Biochemist: The target is the DUF4426 domain-containing protein from Spiribacter salinus.

Target sequence: MTTMHRFLVRSTALMLLALAITASAQRAETFDDYEVHYNAIPTGSLNPSVAESYGILRSRTKALVMITVLQDGQPVPASVEIGVRDDREDLRDIPAQRVREDDWVSYIGTFDYEPDESLNFELMVNPHGPGGPYAVRFRQAVPGVD

Starting binder: SKEEKIRKLIKKAEAFARKLPPEERRQAEAALRRILENADDDDDETISQLVDLINLMFLELMQARANA

A model of the two together, with the target as the first chain:
Amino acid sequence: MTTMHRFLVRSTALMLLALAITASAQRAETFDDYEVHYNAIPTGSLNPSVAESYGILRSRTKALVMITVLQDGQPVPASVEIGVRDDREDLRDIPAQRVREDDWVSYIGTFDYEPDESLNFELMVNPHGPGGPYAVRFRQAVPGVD
Amino acid sequence: SKEEKIRKLIKKAEAFARKLPPEERRQAEAALRRILENADDDDDETISQLVDLINLMFLELMQARANA
């Protein structure tokens, strides 16, 4: 209990640390009445139980991107395609996994990365409204763990 | 409006936090207070921080249920 309990208690420290890691100048883009929010974090910063529950392999060289589509402040389902690349390589398609709780829905994908190197993301997001699909491009560096 | 979106996201964050185990809930509520206390005139940053917090709480909730 003591050792496992201390790892579980440290989950809340990871939540606060993840907020500090995700402080970025641009983490959303607006299209019509939709907002596409995005952020990438290292998988090594996840609570081990969380990573295991989603089949996420924790690694110093694996990162996770999370995408949430809001319409008027409410999350909505969408078709999400995730592409990622560094400056030297071709775009890699990353499978998106839908995650849901009540009326909250987000999309996650895991990928190999070089810590602290900036990555280029290309998303195709289709909430199946009157507009879209929407192309979202952003650039983010994902820090190393430790 | 962005203020209305922020109010909606705060409600969702509070609802998610109430589902968490006591220790995780306390930390999530502290994180929420920190976001709101450190909020400046940049509503876009506040919205992004709230979305990140909700997503992290969601991941914690799914872990708690997998262990039940």

Structural biologist: All structures and binding outcomes here are predictions from computer-modelled interfaces, not measurements.

Biochemist: What happens when the binder takes K5Y, E24D and L59Q together?

Structural biologist: The design ranks far lower, and no reliable binding mode emerges. Originally, K5 in the first helix forms a salt bridge with target E35, and L59 in the third sits against target V50, Y54 and M66. E24 in the second has no consistent partner. Removing a charge pair or putting an amide on a hydrophobic patch could hurt, but the mutations cannot be separated.

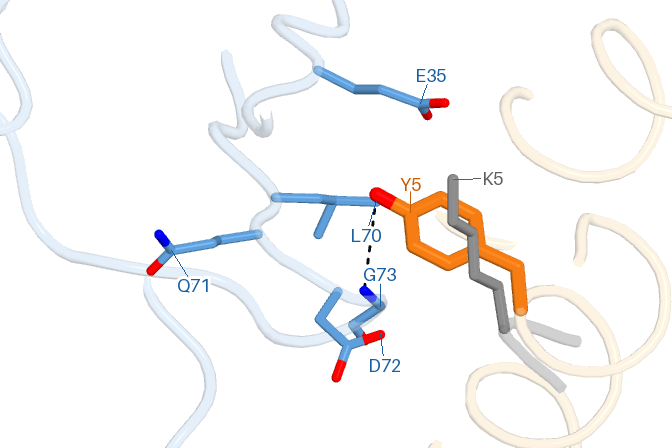
K5Y near target E35, D72 and G73, with the old side chain gray, the new one orange and target residues blue. Only one of the repeated predictions is pictured each time, with dashes for its possible hydrogen bonds; the text follows the consensus of the predictions, so the two can differ.

Biochemist: What about K12R, in the first helix?

Structural biologist: Predicted binding is essentially unchanged. Like lysine, arginine pairs with target D103, hydrogen-bonds to Q74 and lies against W104, though it loses P75. The starting binder remains the current lead.

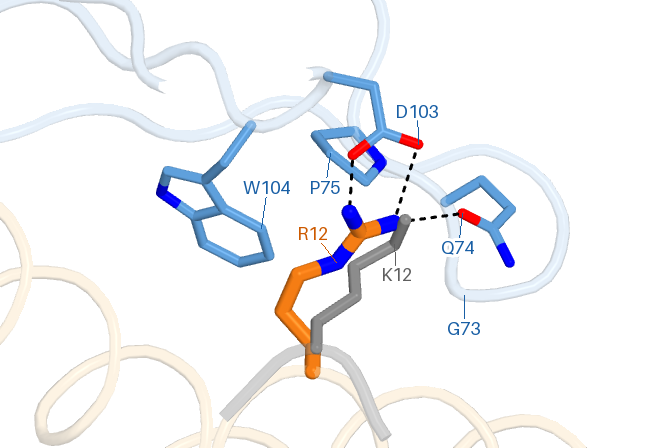
K12R with target Q74, P75, D103 and W104.

Biochemist: And D52W, N55V and Q63S, all in the third helix?

Structural biologist: The modelled interface deteriorates. Tryptophan reaches target I41 and M66 but gives up the aspartate's hydrogen bond to N39. Valine cannot make the asparagine's hydrogen bonds to target T68, W104 and S106, while serine keeps the glutamine's neighbours. I suspect the lost polar bonds, though no mutation is isolated.

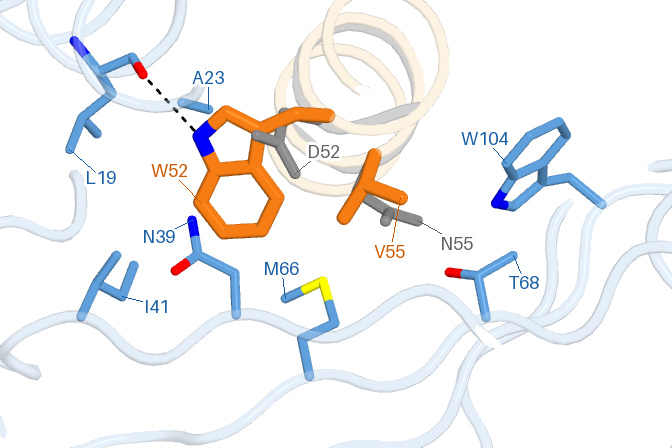
D52W and N55V among target N39, I41, M66, T68 and W104.

Biochemist: How does K12R do alongside L61F and Q63T?

Structural biologist: It ranks about level with the current lead. The binder shifts, and R12 keeps the salt bridge to target D103 but lacks the bond to Q74. F61 still meets target E101, and T63 still meets S49 and V50, so neither finds a new partner.

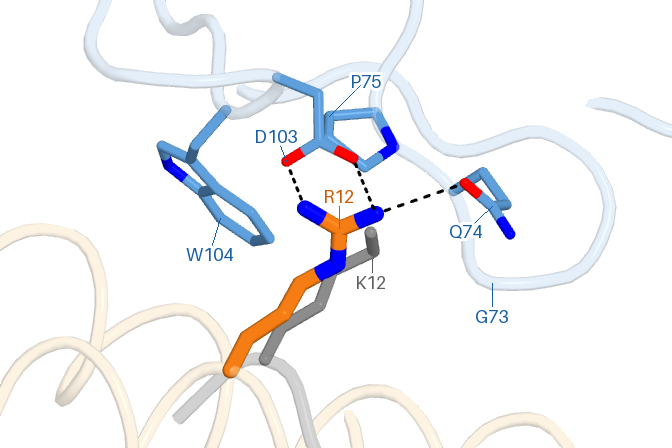
K12R beside target Q74, P75, D103 and W104.

Biochemist: What do K12W, V51L and L56E do?

Structural biologist: They make a much poorer predicted binder, with a shifted pose. W12 loses the salt bridge to target D103 and the hydrogen bond to Q74. L51 trades target T68 for L70. Position 56, previously without a steady partner, now bonds to the backbone of target A20 but puts a charge beside L16 and L19. That may be costly, although any of the three could contribute.

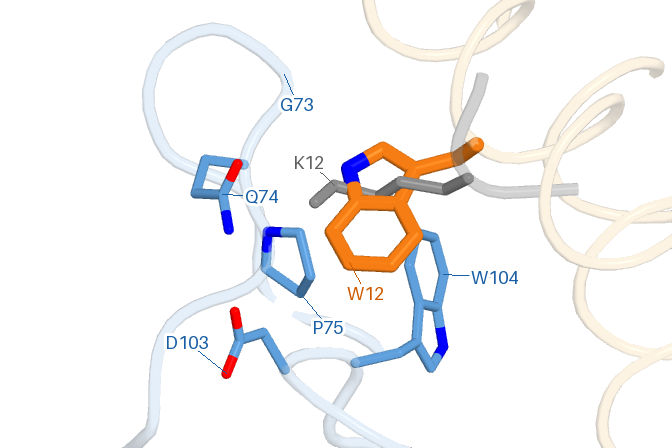
K12W with target Q74, P75, D103 and W104.

Biochemist: And I35H, L59E and E60Y?

Structural biologist: This design is predicted to bind far worse, and its placement is too uncertain to read contacts from. Neither I35 nor E60 has a regular partner in the current lead, whereas L59 covers a hydrophobic patch. Both designs with a polar residue at 59 fare badly, suggesting it needs a nonpolar one, though both carry other mutations.

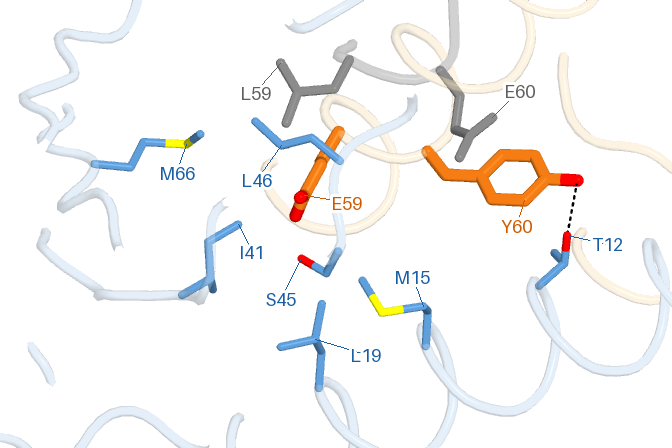
L59E and E60Y near target L19, I41, L46 and M66.

Biochemist: What does L56F do alone?

Structural biologist: The ranking hardly moves. The ring reaches target L17, A20 and I41, where leucine has no steady contact. Meanwhile, binder K12 loses target P75 and binder F58 loses target Y54, perhaps offsetting the gain.

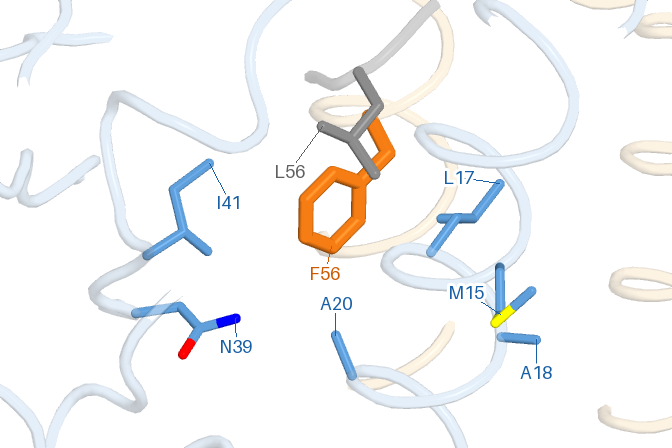
L56F near target L17, A20 and I41.

Biochemist: How about A28V, in the second helix?

Structural biologist: It is predicted to bind worse. Neither residue consistently touches the target, so the contacts offer no explanation. Branched valine suits helices less well than alanine, which might matter.

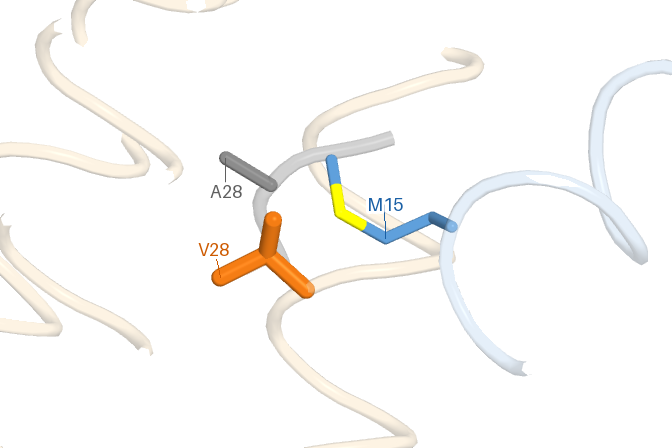
A28V with target M15.

Biochemist: What comes of K5H?

Structural biologist: The modelled interface is about as good as before. Histidine stays against target D72 and G73 without the salt bridge to E35, so that charge pair appears dispensable.

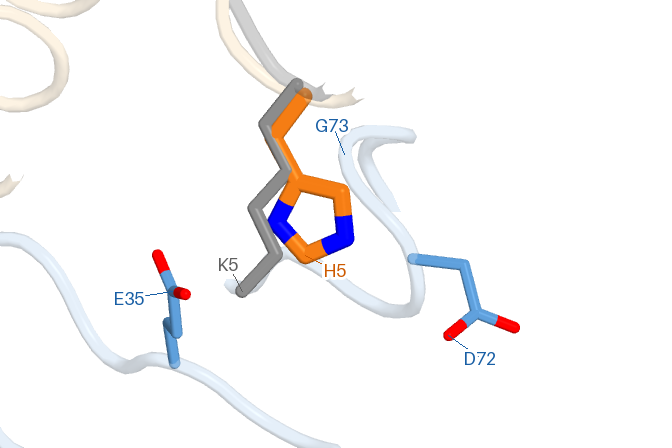
K5H beside target E35, D72 and G73.

Biochemist: And E23A, in the second helix?

Structural biologist: There is no real change in rank. Neither side chain engages the target steadily, and a new contact between binder Q49 and target I21 brings no evident benefit.

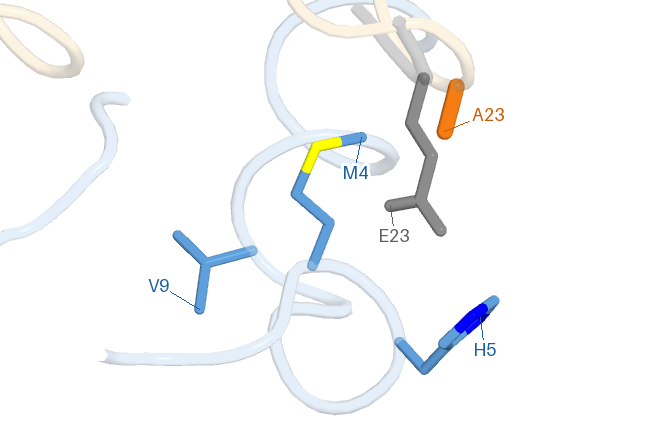
E23A with target M4, H5 and V9.

Biochemist: What about V51L by itself?

Structural biologist: It ranks lower. Valine fits against target H37, T68 and W104. Leucine exchanges T68 for L70 and the binder moves, with its first helix losing contacts to target D72, L70 and Q74. The longer side chain seems to displace the binder, which may also contribute to the earlier triple mutant's result.

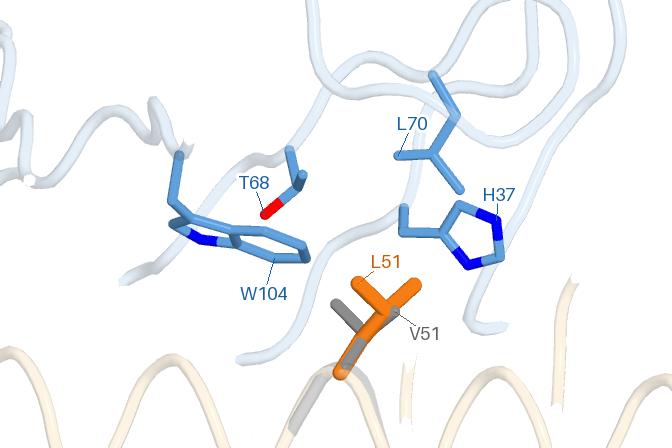
V51L among target H37, T68, L70 and W104, with the old binder laid onto the new pose.

Biochemist: How does Q63A fare?

Structural biologist: The modelled interface improves, and this becomes the current lead. Alanine keeps the glutamine's contacts with target S49 and V50, although the first helix loses L70, Q74 and P75. The contacts don't explain the gain. A compact, helix-favoring residue may suit this spot; serine and threonine appear only in combinations, so they are hard to compare.

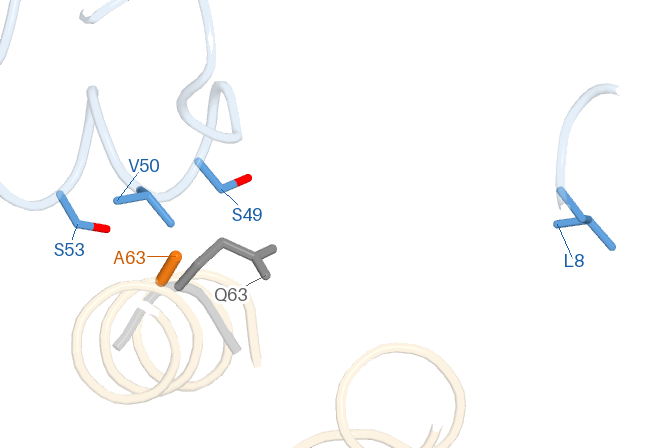
Q63A beside target S49, V50 and S53.

Biochemist: With A63 in place, what does K12E do?

Structural biologist: Predicted binding stays much the same. Glutamate still lies against target W104 but loses the salt bridge to D103, and binder K8 loses its own to target D72. A positive charge at 12 therefore seems optional.

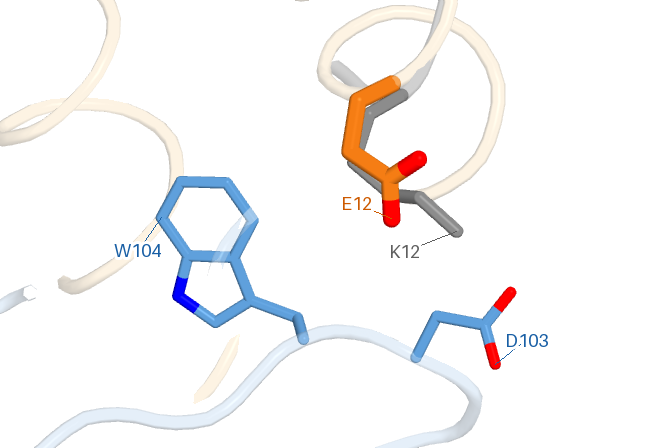
K12E with target D103 and W104.

Biochemist: And F58Y, in the third helix?

Structural biologist: That gives a better predicted binder and is carried forward. Tyrosine keeps target V99, R100 and E101 and adds Y54, while binder S48 gains a hydrogen bond to target H37. Fuller coverage may help, though the new hydroxyl shows no hydrogen bond of its own.

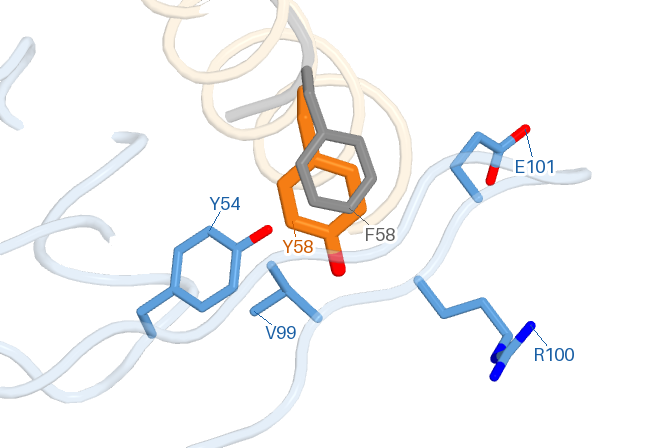
F58Y among target Y54, V99, R100 and E101.

Biochemist: What happens with E60F?

Structural biologist: It ranks below the current lead. Glutamate only grazes target L16, N47 and V50, and phenylalanine settles against the latter two. Binder Y58 gains backbone hydrogen bonds, but F16 and K19 lose target E101, and V51 loses target W104. The local gain may come at the expense of the fit elsewhere.

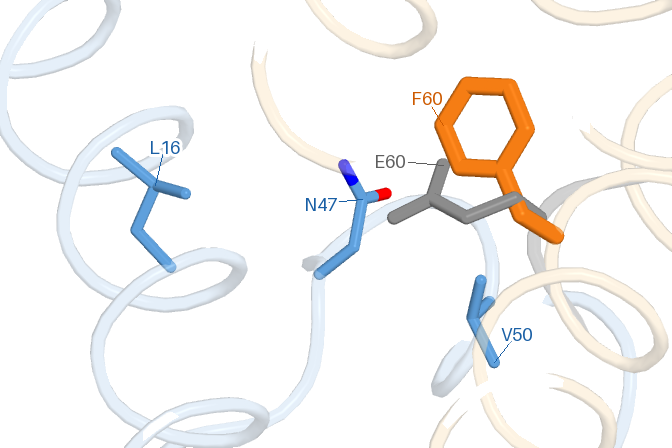
E60F near target L16, N47 and V50.

Biochemist: What about E4R, Y58M and L59M together?

Structural biologist: The design is predicted to bind better and takes over as the current lead. R4 forms a salt bridge with target D72, where glutamate had no steady partner. M58 exchanges target Y54 for W104, and M59 keeps V50 and Y54 while reaching L64. Charge complementarity and flexible hydrophobic packing are both plausible reasons, but the credit cannot be divided.

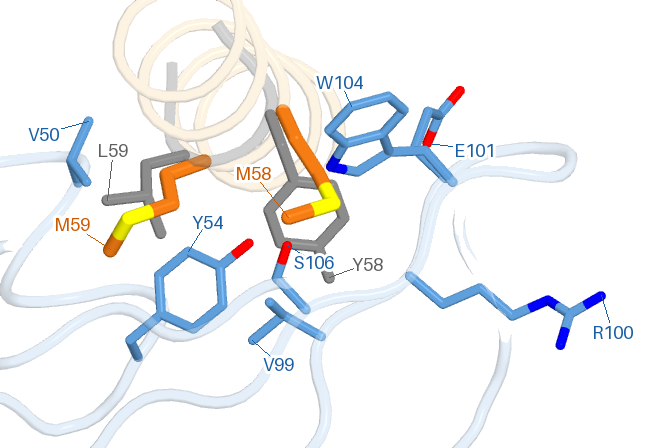
Y58M and L59M with target V50, Y54, V99, R100, E101 and W104.

Biochemist: And F16N, K19R and E60P?

Structural biologist: The modelled interface deteriorates sharply, and the binder shifts. N16 loses the ring's contact with target W104 and only brushes E101. R19 pairs with target E101 but no longer D102. P60 drops the hydrogen bond that E60 now makes to target N47, and proline may distort the third helix. Their separate effects are unknown.

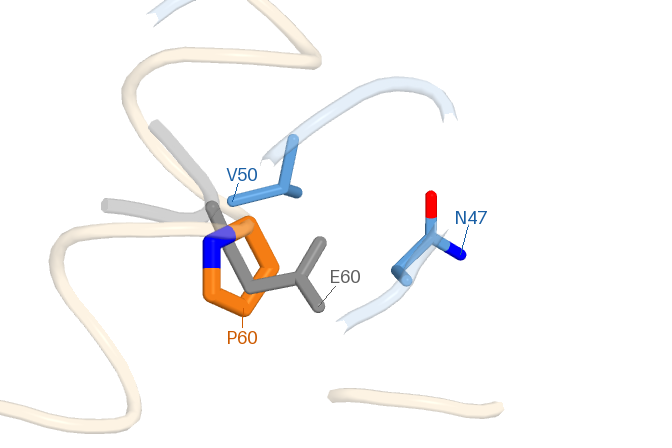
E60P beside target N47 and V50.

Biochemist: What does K12R do in the current lead?

Structural biologist: It ranks about the same. Arginine reproduces the lysine's contacts with target D103 and W104. A salt bridge appears between binder E45 and target R27, without a clear gain, so K12 stays.

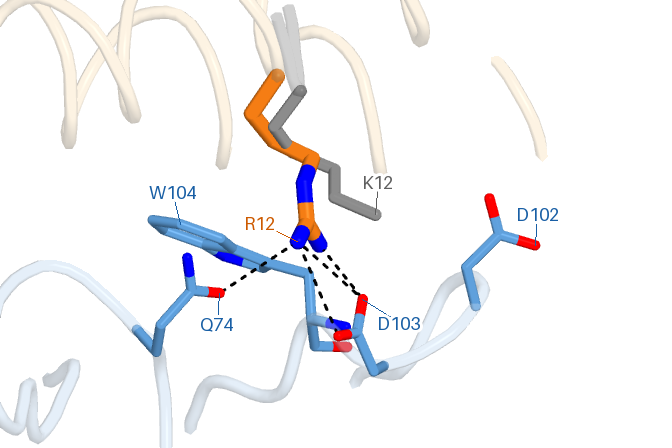
K12R near target D103 and W104.

Biochemist: Which design comes out best overall?

Structural biologist: The one carrying E4R, F58M, L59M and Q63A. It ranks far above the start, and its interface is predicted with confidence.

Final binder: SKERKIRKLIKKAEAFARKLPPEERRQAEAALRRILENADDDDDETISQLVDLINLMMMELMAARANA

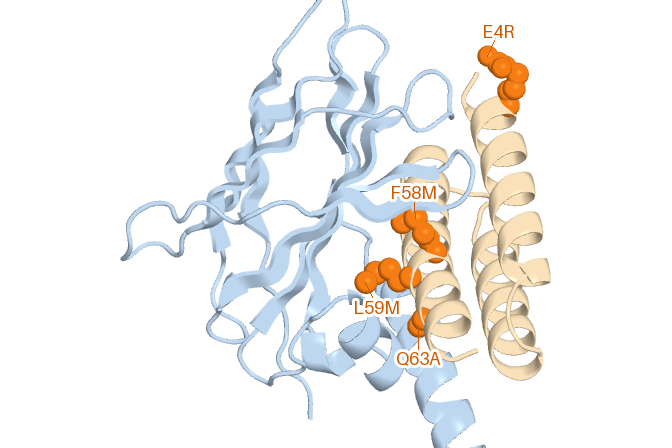
The whole final complex, with the target pale blue, the binder pale orange and side chains that differ from the start as orange spheres.

Biochemist: So what does this target want from a binder?

Structural biologist: The predictions favor close packing around target W104, supplied by binder L9, K12, F16, V51, I54 and M58. Valine suits position 51 better than leucine. Tyrosine outranks phenylalanine at 58, and methionine works there in combination. Position 59 appears to need a hydrophobic side chain against target V50 and Y54, and alanine is favored at 63.

Polar anchors accompany that packing: binder N55 bonds to target T68, W104 and S106, and binder D52 to target N39 and R27. Along the edge, binder R4 and K8 meet target D72, while K19 and R65 meet the acidic loop around target E101. The charges at binder positions 5 and 12 seem less important. The second helix also touches target A13, L17 and A20, though no single mutation tests those contacts.

The predictions argue against leucine at 51, valine at 28 and phenylalanine at 60. With less certainty, because the mutations come in groups, they also disfavor polar residues at 59, a charge at 56, proline at 60, and losing the ring at 16 or the hydrogen bonds at 52 and 55.